Interviewer: The target is a TDG/mug DNA glycosylase family protein from Pseudomonadota: MPRPTEGHILPDVLRPGLRLVFCGTAAGKRSAAERAYYAHPGNMFWRALFEVGLTPRQLAPTEFLLLPDYGIGLTDLAKRHAGNDNELPQDAFEVPALIAKIERHAPRMLAFTSKHAARALLDRAVNYGLQDNTIAGTQLFVLPSPSGQARGHWSLAPWQALSDSVRRL

The starting antibody Fv, numbered sequentially along each chain, is: VH: QVQLQQSGAELVKPGASVKLSCKASGYEVEFTAMQWVKQRPGQGLEWIGEIDLWDGDTNYNQKFKGKATLTVDTSSSTAYMQLSSLTSEDSAVYYCANTINSALYWGQGTTLTVSS VL: DVVMTQTPLSLPVSLGDQASISCRSSQSLLINGKLTLLHWYLQKPGQSPKLLIYKVSNRASGVPDRFSGSGSGTDFTLKISRVEAEDLGVYFCSQSGRYSLTFGGGTKLEIK

A model of the two together, with the target as the first chain:
Amino acid sequence: MPRPTEGHILPDVLRPGLRLVFCGTAAGKRSAAERAYYAHPGNMFWRALFEVGLTPRQLAPTEFLLLPDYGIGLTDLAKRHAGNDNELPQDAFEVPALIAKIERHAPRMLAFTSKHAARALLDRAVNYGLQDNTIAGTQLFVLPSPSGQARGHWSLAPWQALSDSVRRL
Amino acid sequence: QVQLQQSGAELVKPGASVKLSCKASGYEVEFTAMQWVKQRPGQGLEWIGEIDLWDGDTNYNQKFKGKATLTVDTSSSTAYMQLSSLTSEDSAVYYCANTINSALYWGQGTTLTVSS
Amino acid sequence: DVVMTQTPLSLPVSLGDQASISCRSSQSLLINGKLTLLHWYLQKPGQSPKLLIYKVSNRASGVPDRFSGSGSGTDFTLKISRVEAEDLGVYFCSQSGRYSLTFGGGTKLEIK
Repeated sequence: MPRPTEGHILPDVLRPGLRLVFCGTAAGKRSAAERAYYAHPGNMFWRALFEVGLTPRQLAPTEFLLLPDYGIGLTDLAKRHAGNDNELPQDAFEVPALIAKIERHAPRMLAFTSKHAARALLDRAVNYGLQDNTIAGTQLFVLPSPSGQARGHWSLAPWQALSDSVRRL
Repeated sequence: QVQLQQSGAELVKPGASVKLSCKASGYEVEFTAMQWVKQRPGQGLEWIGEIDLWDGDTNYNQKFKGKATLTVDTSSSTAYMQLSSLTSEDSAVYYCANTINSALYWGQGTTLTVSS
Repeated sequence: DVVMTQTPLSLPVSLGDQASISCRSSQSLLINGKLTLLHWYLQKPGQSPKLLIYKVSNRASGVPDRFSGSGSGTDFTLKISRVEAEDLGVYFCSQSGRYSLTFGGGTKLEIK
């Protein structure tokens, strides 16, 4: 696995040519403590990937380093801070670094796991779903937060739309 | 494609409130936003605000804060706009418009007449 | 807020003429060096606006190729190479690139 990057809470899971990379705002407190993406028991990320066929089984959060075997990668905007969006310093989001990572690795799709993450990069109001701008040919998609949906009414529909879009690439 | 059906024309008295509706249907329409736009006779288009059809998140033109209130019934993809404390300046055609890939696809319009 | 200024306000033409409509923004509409969310709508008499051109130069489905859009930064142009009767109405430019949606004041294309 890649060497730990100094000061990063979670390592990026990136390699050239992945079909899909997910990007959130920052690791939550549970994810930081467990050093695993989307580790909170109420988070629907891992279940959603399985239920829409992006992974062949529901991976545990600690298995996140297996995702590249399925053409999937992970990153965050804030690599050096953990917490909820309202707990992050104003300069926590490393947008130029994200753009450089996407340009370098050229995934087919970059999926943001919240509007907040997407707005940070796009610097405009955004809607859920496939976006009309790209980064160096990488398509962009915006999902509702997997933690936010678990607290209200859960729906696979946005995740199924993502899976369908990825398959068409 | 997306279909938008707006509620019928309204004739109301000054000081009243009115609630206009816009029902959206079509492929993946629940992932889109609905814009509301005012057009007074012989005048241009004025953005009122938007509402996300999935989560109900709103964003208003500052000019219309306090005048317009946007809501959504997410199960039916029906957006609503309530206009309060009506005056003759509120007499206009009101459009809903669905945002798809940042461009607008417009409903047929609802004519509101505020008259004593 | 981004102010959109259209000229002319009224554009009388004869059928078959070329028409050109200008739209200027108070600040650059270029997003991240690559995207410009500048759109054109046509409102025919008694109808709602319809999408004509999106993202500066892309024709919406069913829009004839006599319509073209161009421009960058703060200056944008809609051209009609040969005006037909069905093209008459009011043209609006709009921007949707940040956190607000703003429209130009409109250009009425009408017969001389």

Designer: Every structure and outcome here is a computed prediction, unconfirmed by experiment.

Interviewer: Is light-chain Leu35Lys/Tyr99Phe worth synthesizing for tighter binding?

Designer: No, it is predicted to bind worse. In the parent, our best design so far, light-chain Tyr99 rests against target Asp123, Arg124 and Ala125, while Leu35 only grazes the target. The variant cannot be placed reliably, so neither mutation can be singled out.

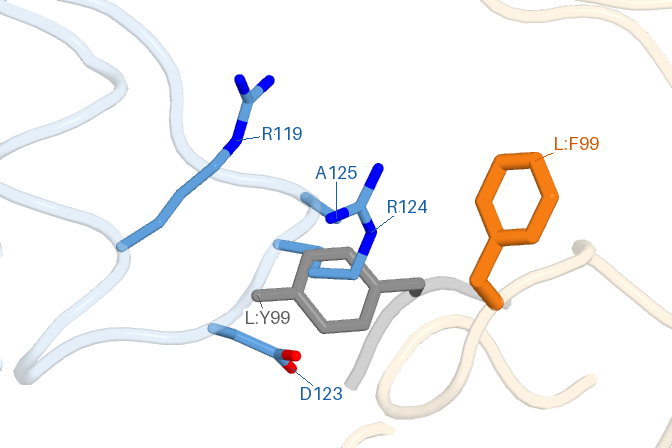
Light-chain Tyr99Phe beside target Asp123, Arg124 and Ala125, with the old side chain gray, the new one orange and target residues blue. Each close-up shows one of several predicted models, with close polar atoms joined by dashes; the text counts only contacts that most of the models share.

Interviewer: Would heavy-chain Asp55Thr with light-chain Tyr99Gly bind any differently from the parent?

Designer: Yes, more weakly, by prediction. Heavy-chain Asp55 forms a salt bridge with target Lys115 and a hydrogen bond with target Tyr128. Threonine drops that charge and glycine removes the light-chain ring. Either loss could matter, but the new contacts are uncertain.

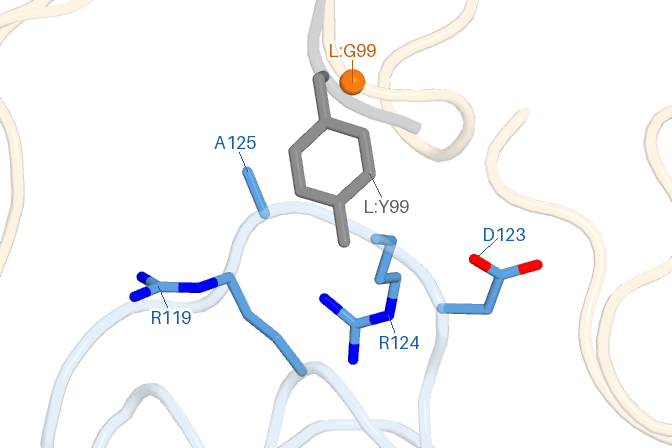
Light-chain Tyr99Gly, laid onto the parent's pose, near target Asp123, Arg124 and Ala125.

Interviewer: Tell me whether heavy-chain Trp54His/Asp55Tyr binds better or worse.

Designer: Worse is the prediction, with no dependable pose. Heavy-chain Trp54 spreads across target Tyr128, Pro144, Ser155 and Pro158. The smaller histidine probably covers less of that patch, and tyrosine cannot replace the neighboring salt bridge.

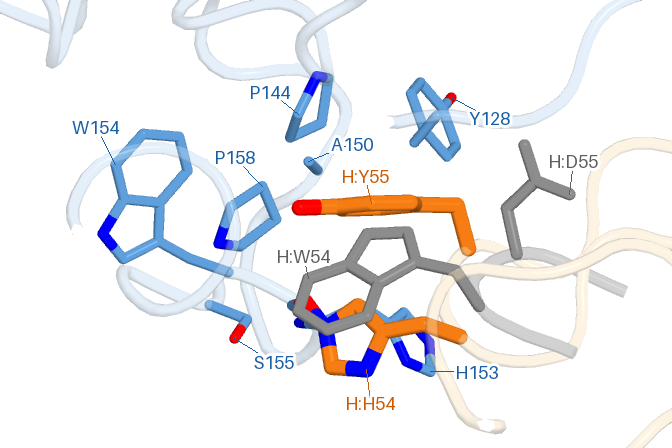
Heavy-chain Trp54His/Asp55Tyr with target Tyr128, Pro144, Ser155 and Pro158.

Interviewer: If heavy-chain Glu50Ser/Asp52Met were made, would it lose grip?

Designer: Yes, its grip is expected to loosen. Heavy-chain Glu50 has no consistent partner, but Asp52 pairs with target Lys115 and lies against target Tyr128. Losing that charge pair is a plausible cause, though the variant's placement is unresolved.

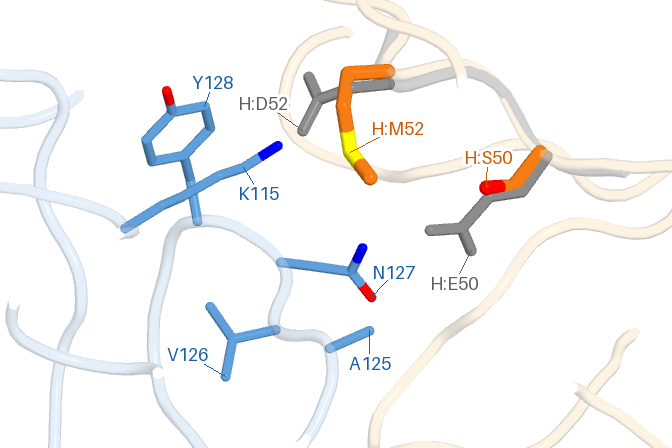
Heavy-chain Glu50Ser/Asp52Met, laid onto the parent's pose, near target Lys115 and Tyr128.

Interviewer: Is light-chain Lys34Asn/Leu37Ile likely to make the antibody stickier?

Designer: Yes, it is predicted to be stickier, and it becomes the parent. Light-chain position 34 trades a faint contact with target Ala136 for faint ones with Asn133 and Thr134. Light-chain position 37 still brushes target Arg124 but leaves Asp132. These marginal contacts don't explain the gain.

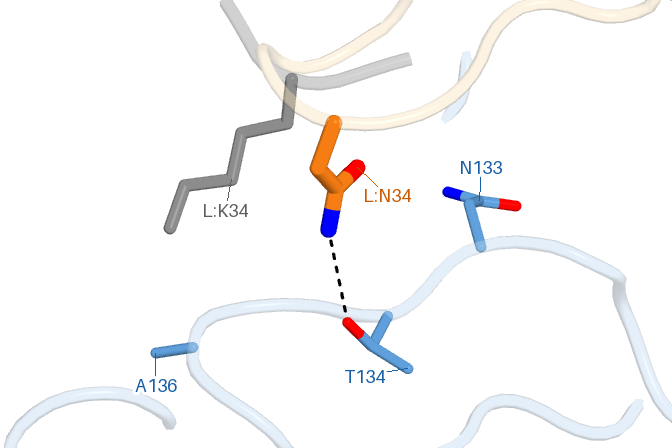
Light-chain Lys34Asn with target Asn133, Thr134 and Ala136.

Interviewer: Is heavy-chain Ala33Tyr with light-chain Tyr99Lys worth making?

Designer: No, computed binding is worse. Where alanine hardly reached the target, heavy-chain Tyr33 meets target Lys115 and Ala125 and hydrogen-bonds to Arg119. But the antibody shifts, heavy-chain Asp55 loses its salt bridge and hydrogen bond, and light-chain Lys99 gives up tyrosine's packing and hydrogen bonds around target Asp123 and Arg124. The losses seem to outweigh the additions.

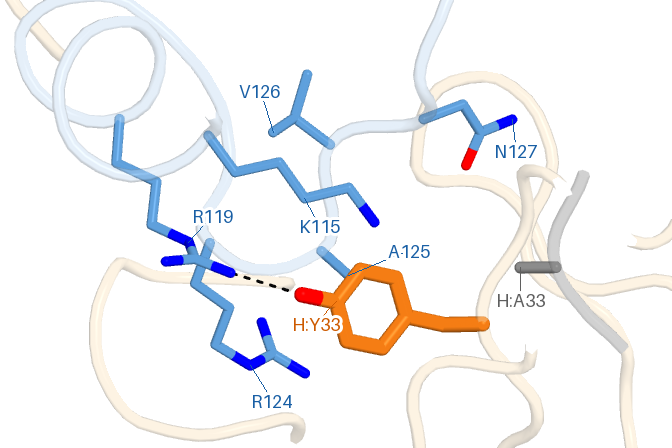
Heavy-chain Ala33Tyr with target Lys115, Arg119 and Ala125.

Interviewer: Would heavy-chain Phe31Tyr/Asn101Tyr change binding?

Designer: Yes, it is predicted to be far weaker. Heavy-chain Phe31 sits on target Ala157 and Pro158, a nonpolar spot that may not welcome a hydroxyl. Heavy-chain Asn101 skims target Leu130 and Asp132, where a ring might not fit. Without a trustworthy pose, both ideas remain guesses.

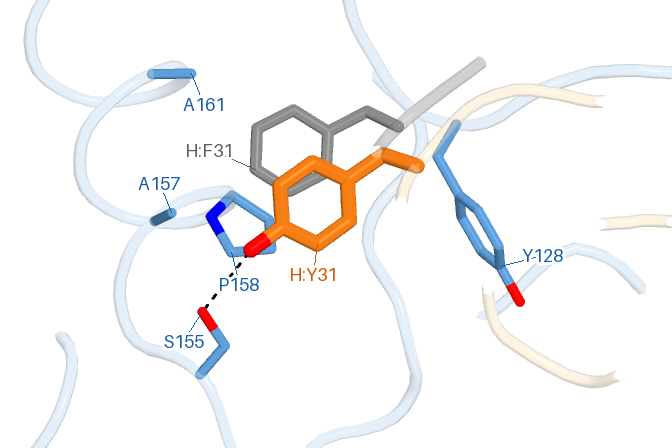
Heavy-chain Phe31Tyr with target Tyr128, Ala157 and Pro158.

Interviewer: Does heavy-chain Asn101Lys with light-chain Arg98Lys bind better or worse?

Designer: Better, as modelled, and both mutations carry forward. Light-chain Lys98 forms a salt bridge with target Asp123 and a backbone-to-backbone hydrogen bond with Ala125, contacts that arginine makes in the starting design but lacks in the parent. Heavy-chain Lys101 only grazes target Asp132, while heavy-chain Asp57 gains a salt bridge to target Lys115. The credit can't be divided.

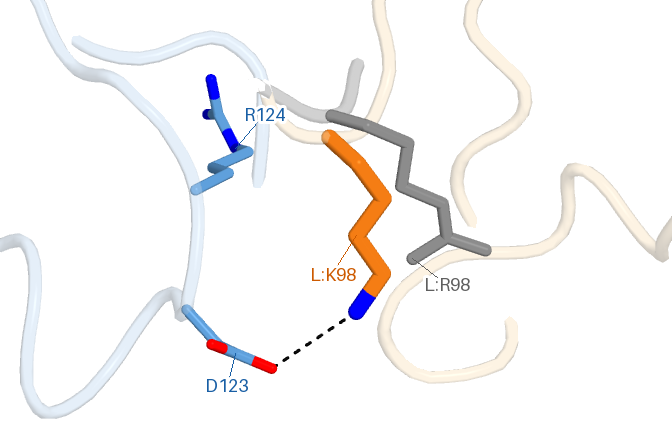
Light-chain Arg98Lys with target Asp123 and Arg124.

Interviewer: Would heavy-chain Asp52Ala with light-chain Lys98Gly lose grip?

Designer: Yes, the predicted grip loosens greatly, and no clear pose emerges. These mutations remove charged partners of target Lys115 and Asp123, probably weakening the hold of both chains at once.

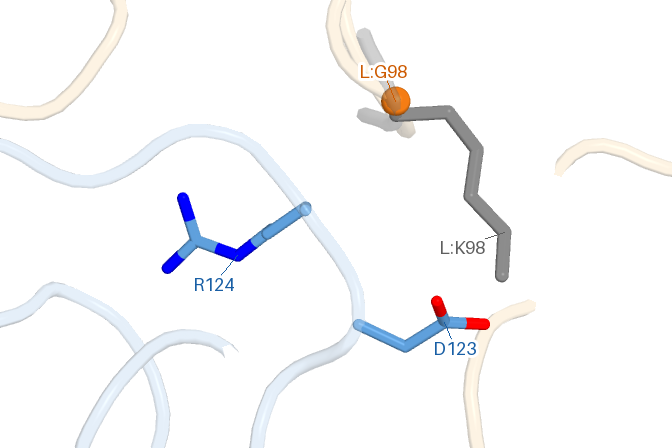
Light-chain Lys98Gly, laid onto the parent's pose, near target Asp123 and Arg124.

Interviewer: Is light-chain Leu35Asn/Tyr99Asp likely to be stickier?

Designer: No, it is expected to be less sticky. Light-chain Asn35 keeps leucine's contact with target Asn133 but not Asp132. Light-chain Asp99 loses the ring's hold on target Asp123 through Ala125, perhaps because it is short and brings a like charge near that aspartate.

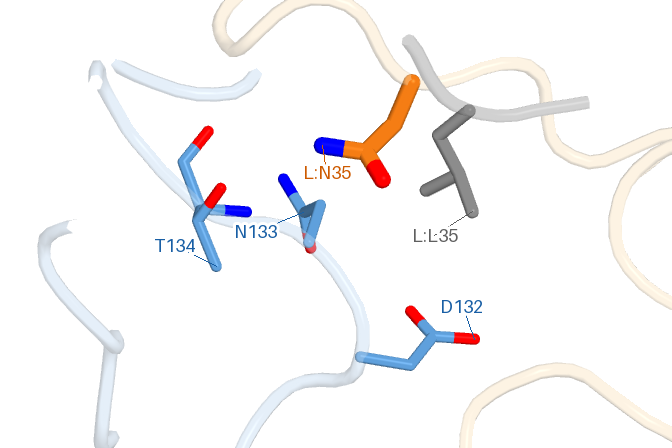
Light-chain Leu35Asn with target Asp132, Asn133 and Thr134.

Interviewer: For tighter binding, should I synthesize heavy-chain Glu50Met/Asp55Gln?

Designer: No, it is predicted to bind far worse, with no settled pose. Heavy-chain Glu50 only brushes target Ala125, whereas Asp55 engages target Lys115 and Tyr128. Glutamine can hydrogen-bond but lacks the charge. Every replacement of heavy-chain Asp55 so far fits a need for an acid, though each comes with another mutation.

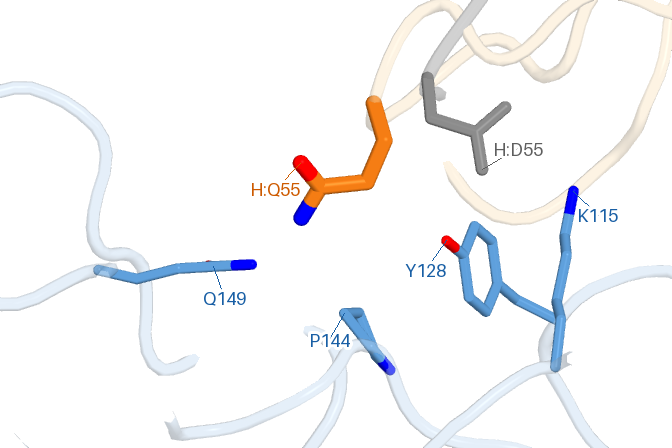
Heavy-chain Asp55Gln with target Lys115 and Tyr128.

Interviewer: Would heavy-chain Glu28Phe/Lys101Arg bind any differently?

Designer: Yes, far more strongly in the prediction, making it the new parent. Heavy-chain Glu28 scarcely reached target Ala161, but phenylalanine lies against Gly129, Pro158 and Ala161, a surface suited to a nonpolar ring. Heavy-chain Arg101 rests on target Leu130 and forms a salt bridge with Asp132, plausibly through its longer reach and broader charged tip. Both mutations may contribute.

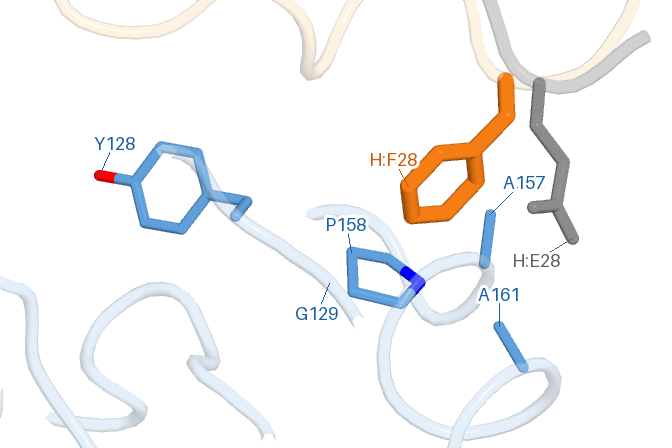
Heavy-chain Glu28Phe with target Gly129, Pro158 and Ala161.

Interviewer: Tell me whether light-chain Ser96Thr/Tyr99Phe is better or worse.

Designer: Neither; computed binding is about equal, so the parent stays. Light-chain Thr96 adds a backbone hydrogen bond to target Arg124, where serine had no lasting contact. Light-chain Phe99 covers target Arg124 and Ala125 as tyrosine does, suggesting that the hydroxyl is dispensable in this setting.

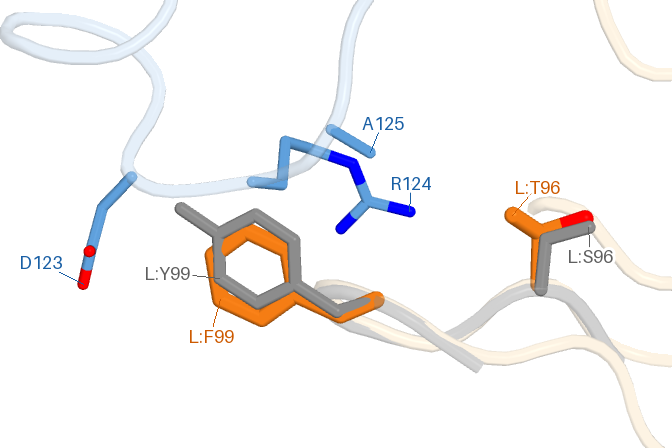
Light-chain Ser96Thr/Tyr99Phe with target Asp123, Arg124 and Ala125.

Interviewer: Would heavy-chain Trp54Ile with light-chain Tyr99Phe loosen the grip?

Designer: Yes, the modelled grip loosens sharply. Heavy-chain Trp54 spans target Tyr128, Pro144 and His153 through Ser155, while isoleucine reaches only Tyr128. Light-chain Phe99 also disengages. Since the previous round tolerates that phenylalanine, losing the broad tryptophan ring is the likelier cause.

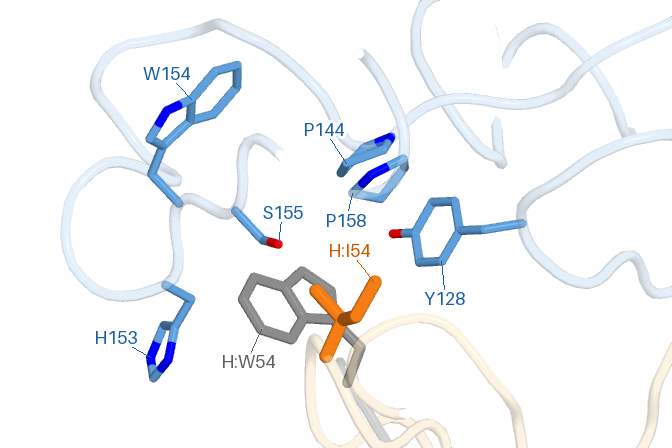
Heavy-chain Trp54Ile with target Tyr128, Pro144, His153, Trp154 and Ser155.

Interviewer: Might light-chain Asn32Ser/Ile37Leu make it stickier?

Designer: No, it is predicted to be less sticky. Both positions gain firmer contacts: Ser32 makes a backbone hydrogen bond to target Asn133, and Leu37 meets target Asp132. However, light-chain Lys98 loses its packing against target Arg124 and its backbone bond with Ala125, which may cost more.

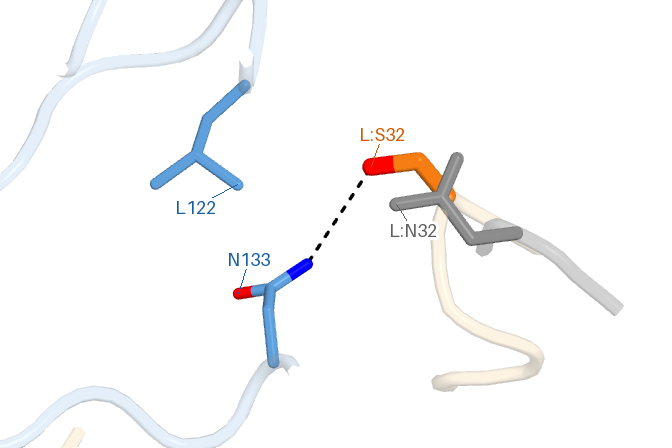
Light-chain Asn32Ser with target Leu122 and Asn133.

Interviewer: Is heavy-chain Asp52Tyr/Arg101Val worth synthesizing?

Designer: No, predicted binding is far worse. The parent's salt bridges from these positions to target Lys115 and Asp132 disappear, and the antibody sits elsewhere, with heavy-chain Val101 against target Arg57 and Leu59. That move probably reflects lost anchors.

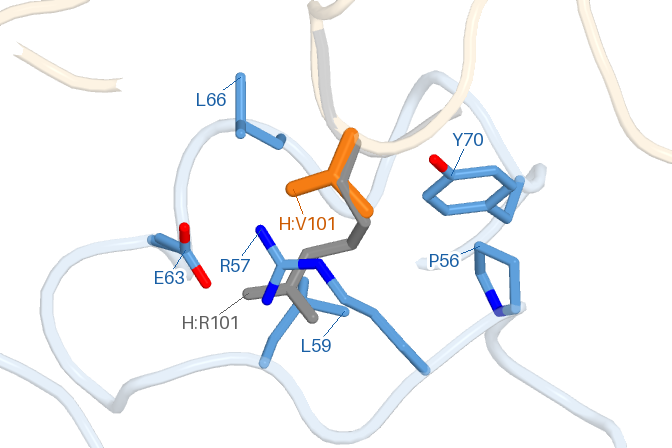
Heavy-chain Arg101Val, with the parent laid onto the new pose, near target Arg57, Leu59 and Tyr70.

Interviewer: Which design comes out best overall?

Designer: The one carrying heavy-chain Glu28Phe/Asn101Arg and light-chain Lys34Asn/Leu37Ile/Arg98Lys. It is predicted to bind far better than the start, with a confidently modelled interface. Its sequence is: VH: QVQLQQSGAELVKPGASVKLSCKASGYFVEFTAMQWVKQRPGQGLEWIGEIDLWDGDTNYNQKFKGKATLTVDTSSSTAYMQLSSLTSEDSAVYYCANTIRSALYWGQGTTLTVSS VL: DVVMTQTPLSLPVSLGDQASISCRSSQSLLINGNLTILHWYLQKPGQSPKLLIYKVSNRASGVPDRFSGSGSGTDFTLKISRVEAEDLGVYFCSQSGKYSLTFGGGTKLEIK

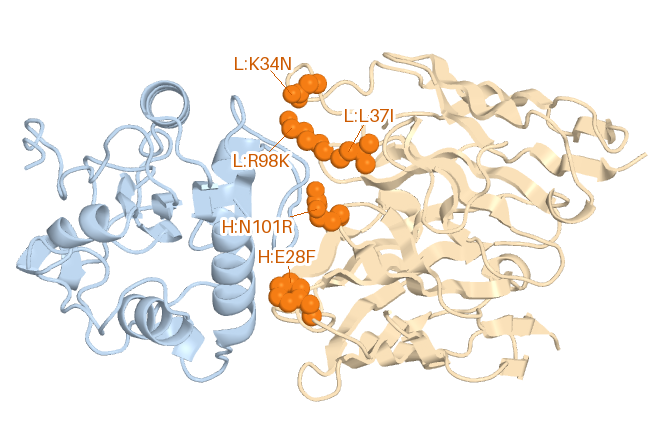
The final complex, with the target pale blue, the antibody pale orange and side chains that differ from the start as orange spheres.

Interviewer: What does this target want from a binder?

Designer: The predictions favor aromatic packing flanked by matched charges. On the heavy chain, that means a broad tryptophan at 54 over target Tyr128, Pro144 and His153 through Ser155, and phenylalanines at 28 and 31 around target Pro158. Heavy-chain aspartates at 52 and 55 pair with target Lys115, and the one at 57 ends up with target Arg119.

The target's acids favor basic partners. Its Asp132 takes heavy-chain Arg101 and light-chain Lys55, plus a hydrogen bond from heavy-chain Ser102, while its Asp123 takes light-chain Lys98. An aromatic ring at light-chain 99 covers target Arg124 and Ala125.

The predictions disfavor neutralizing those charges, shrinking the tryptophan, removing the light-chain ring, or adding contacts at the expense of established ones. Because the mutations come in pairs, each single-position preference remains an inference.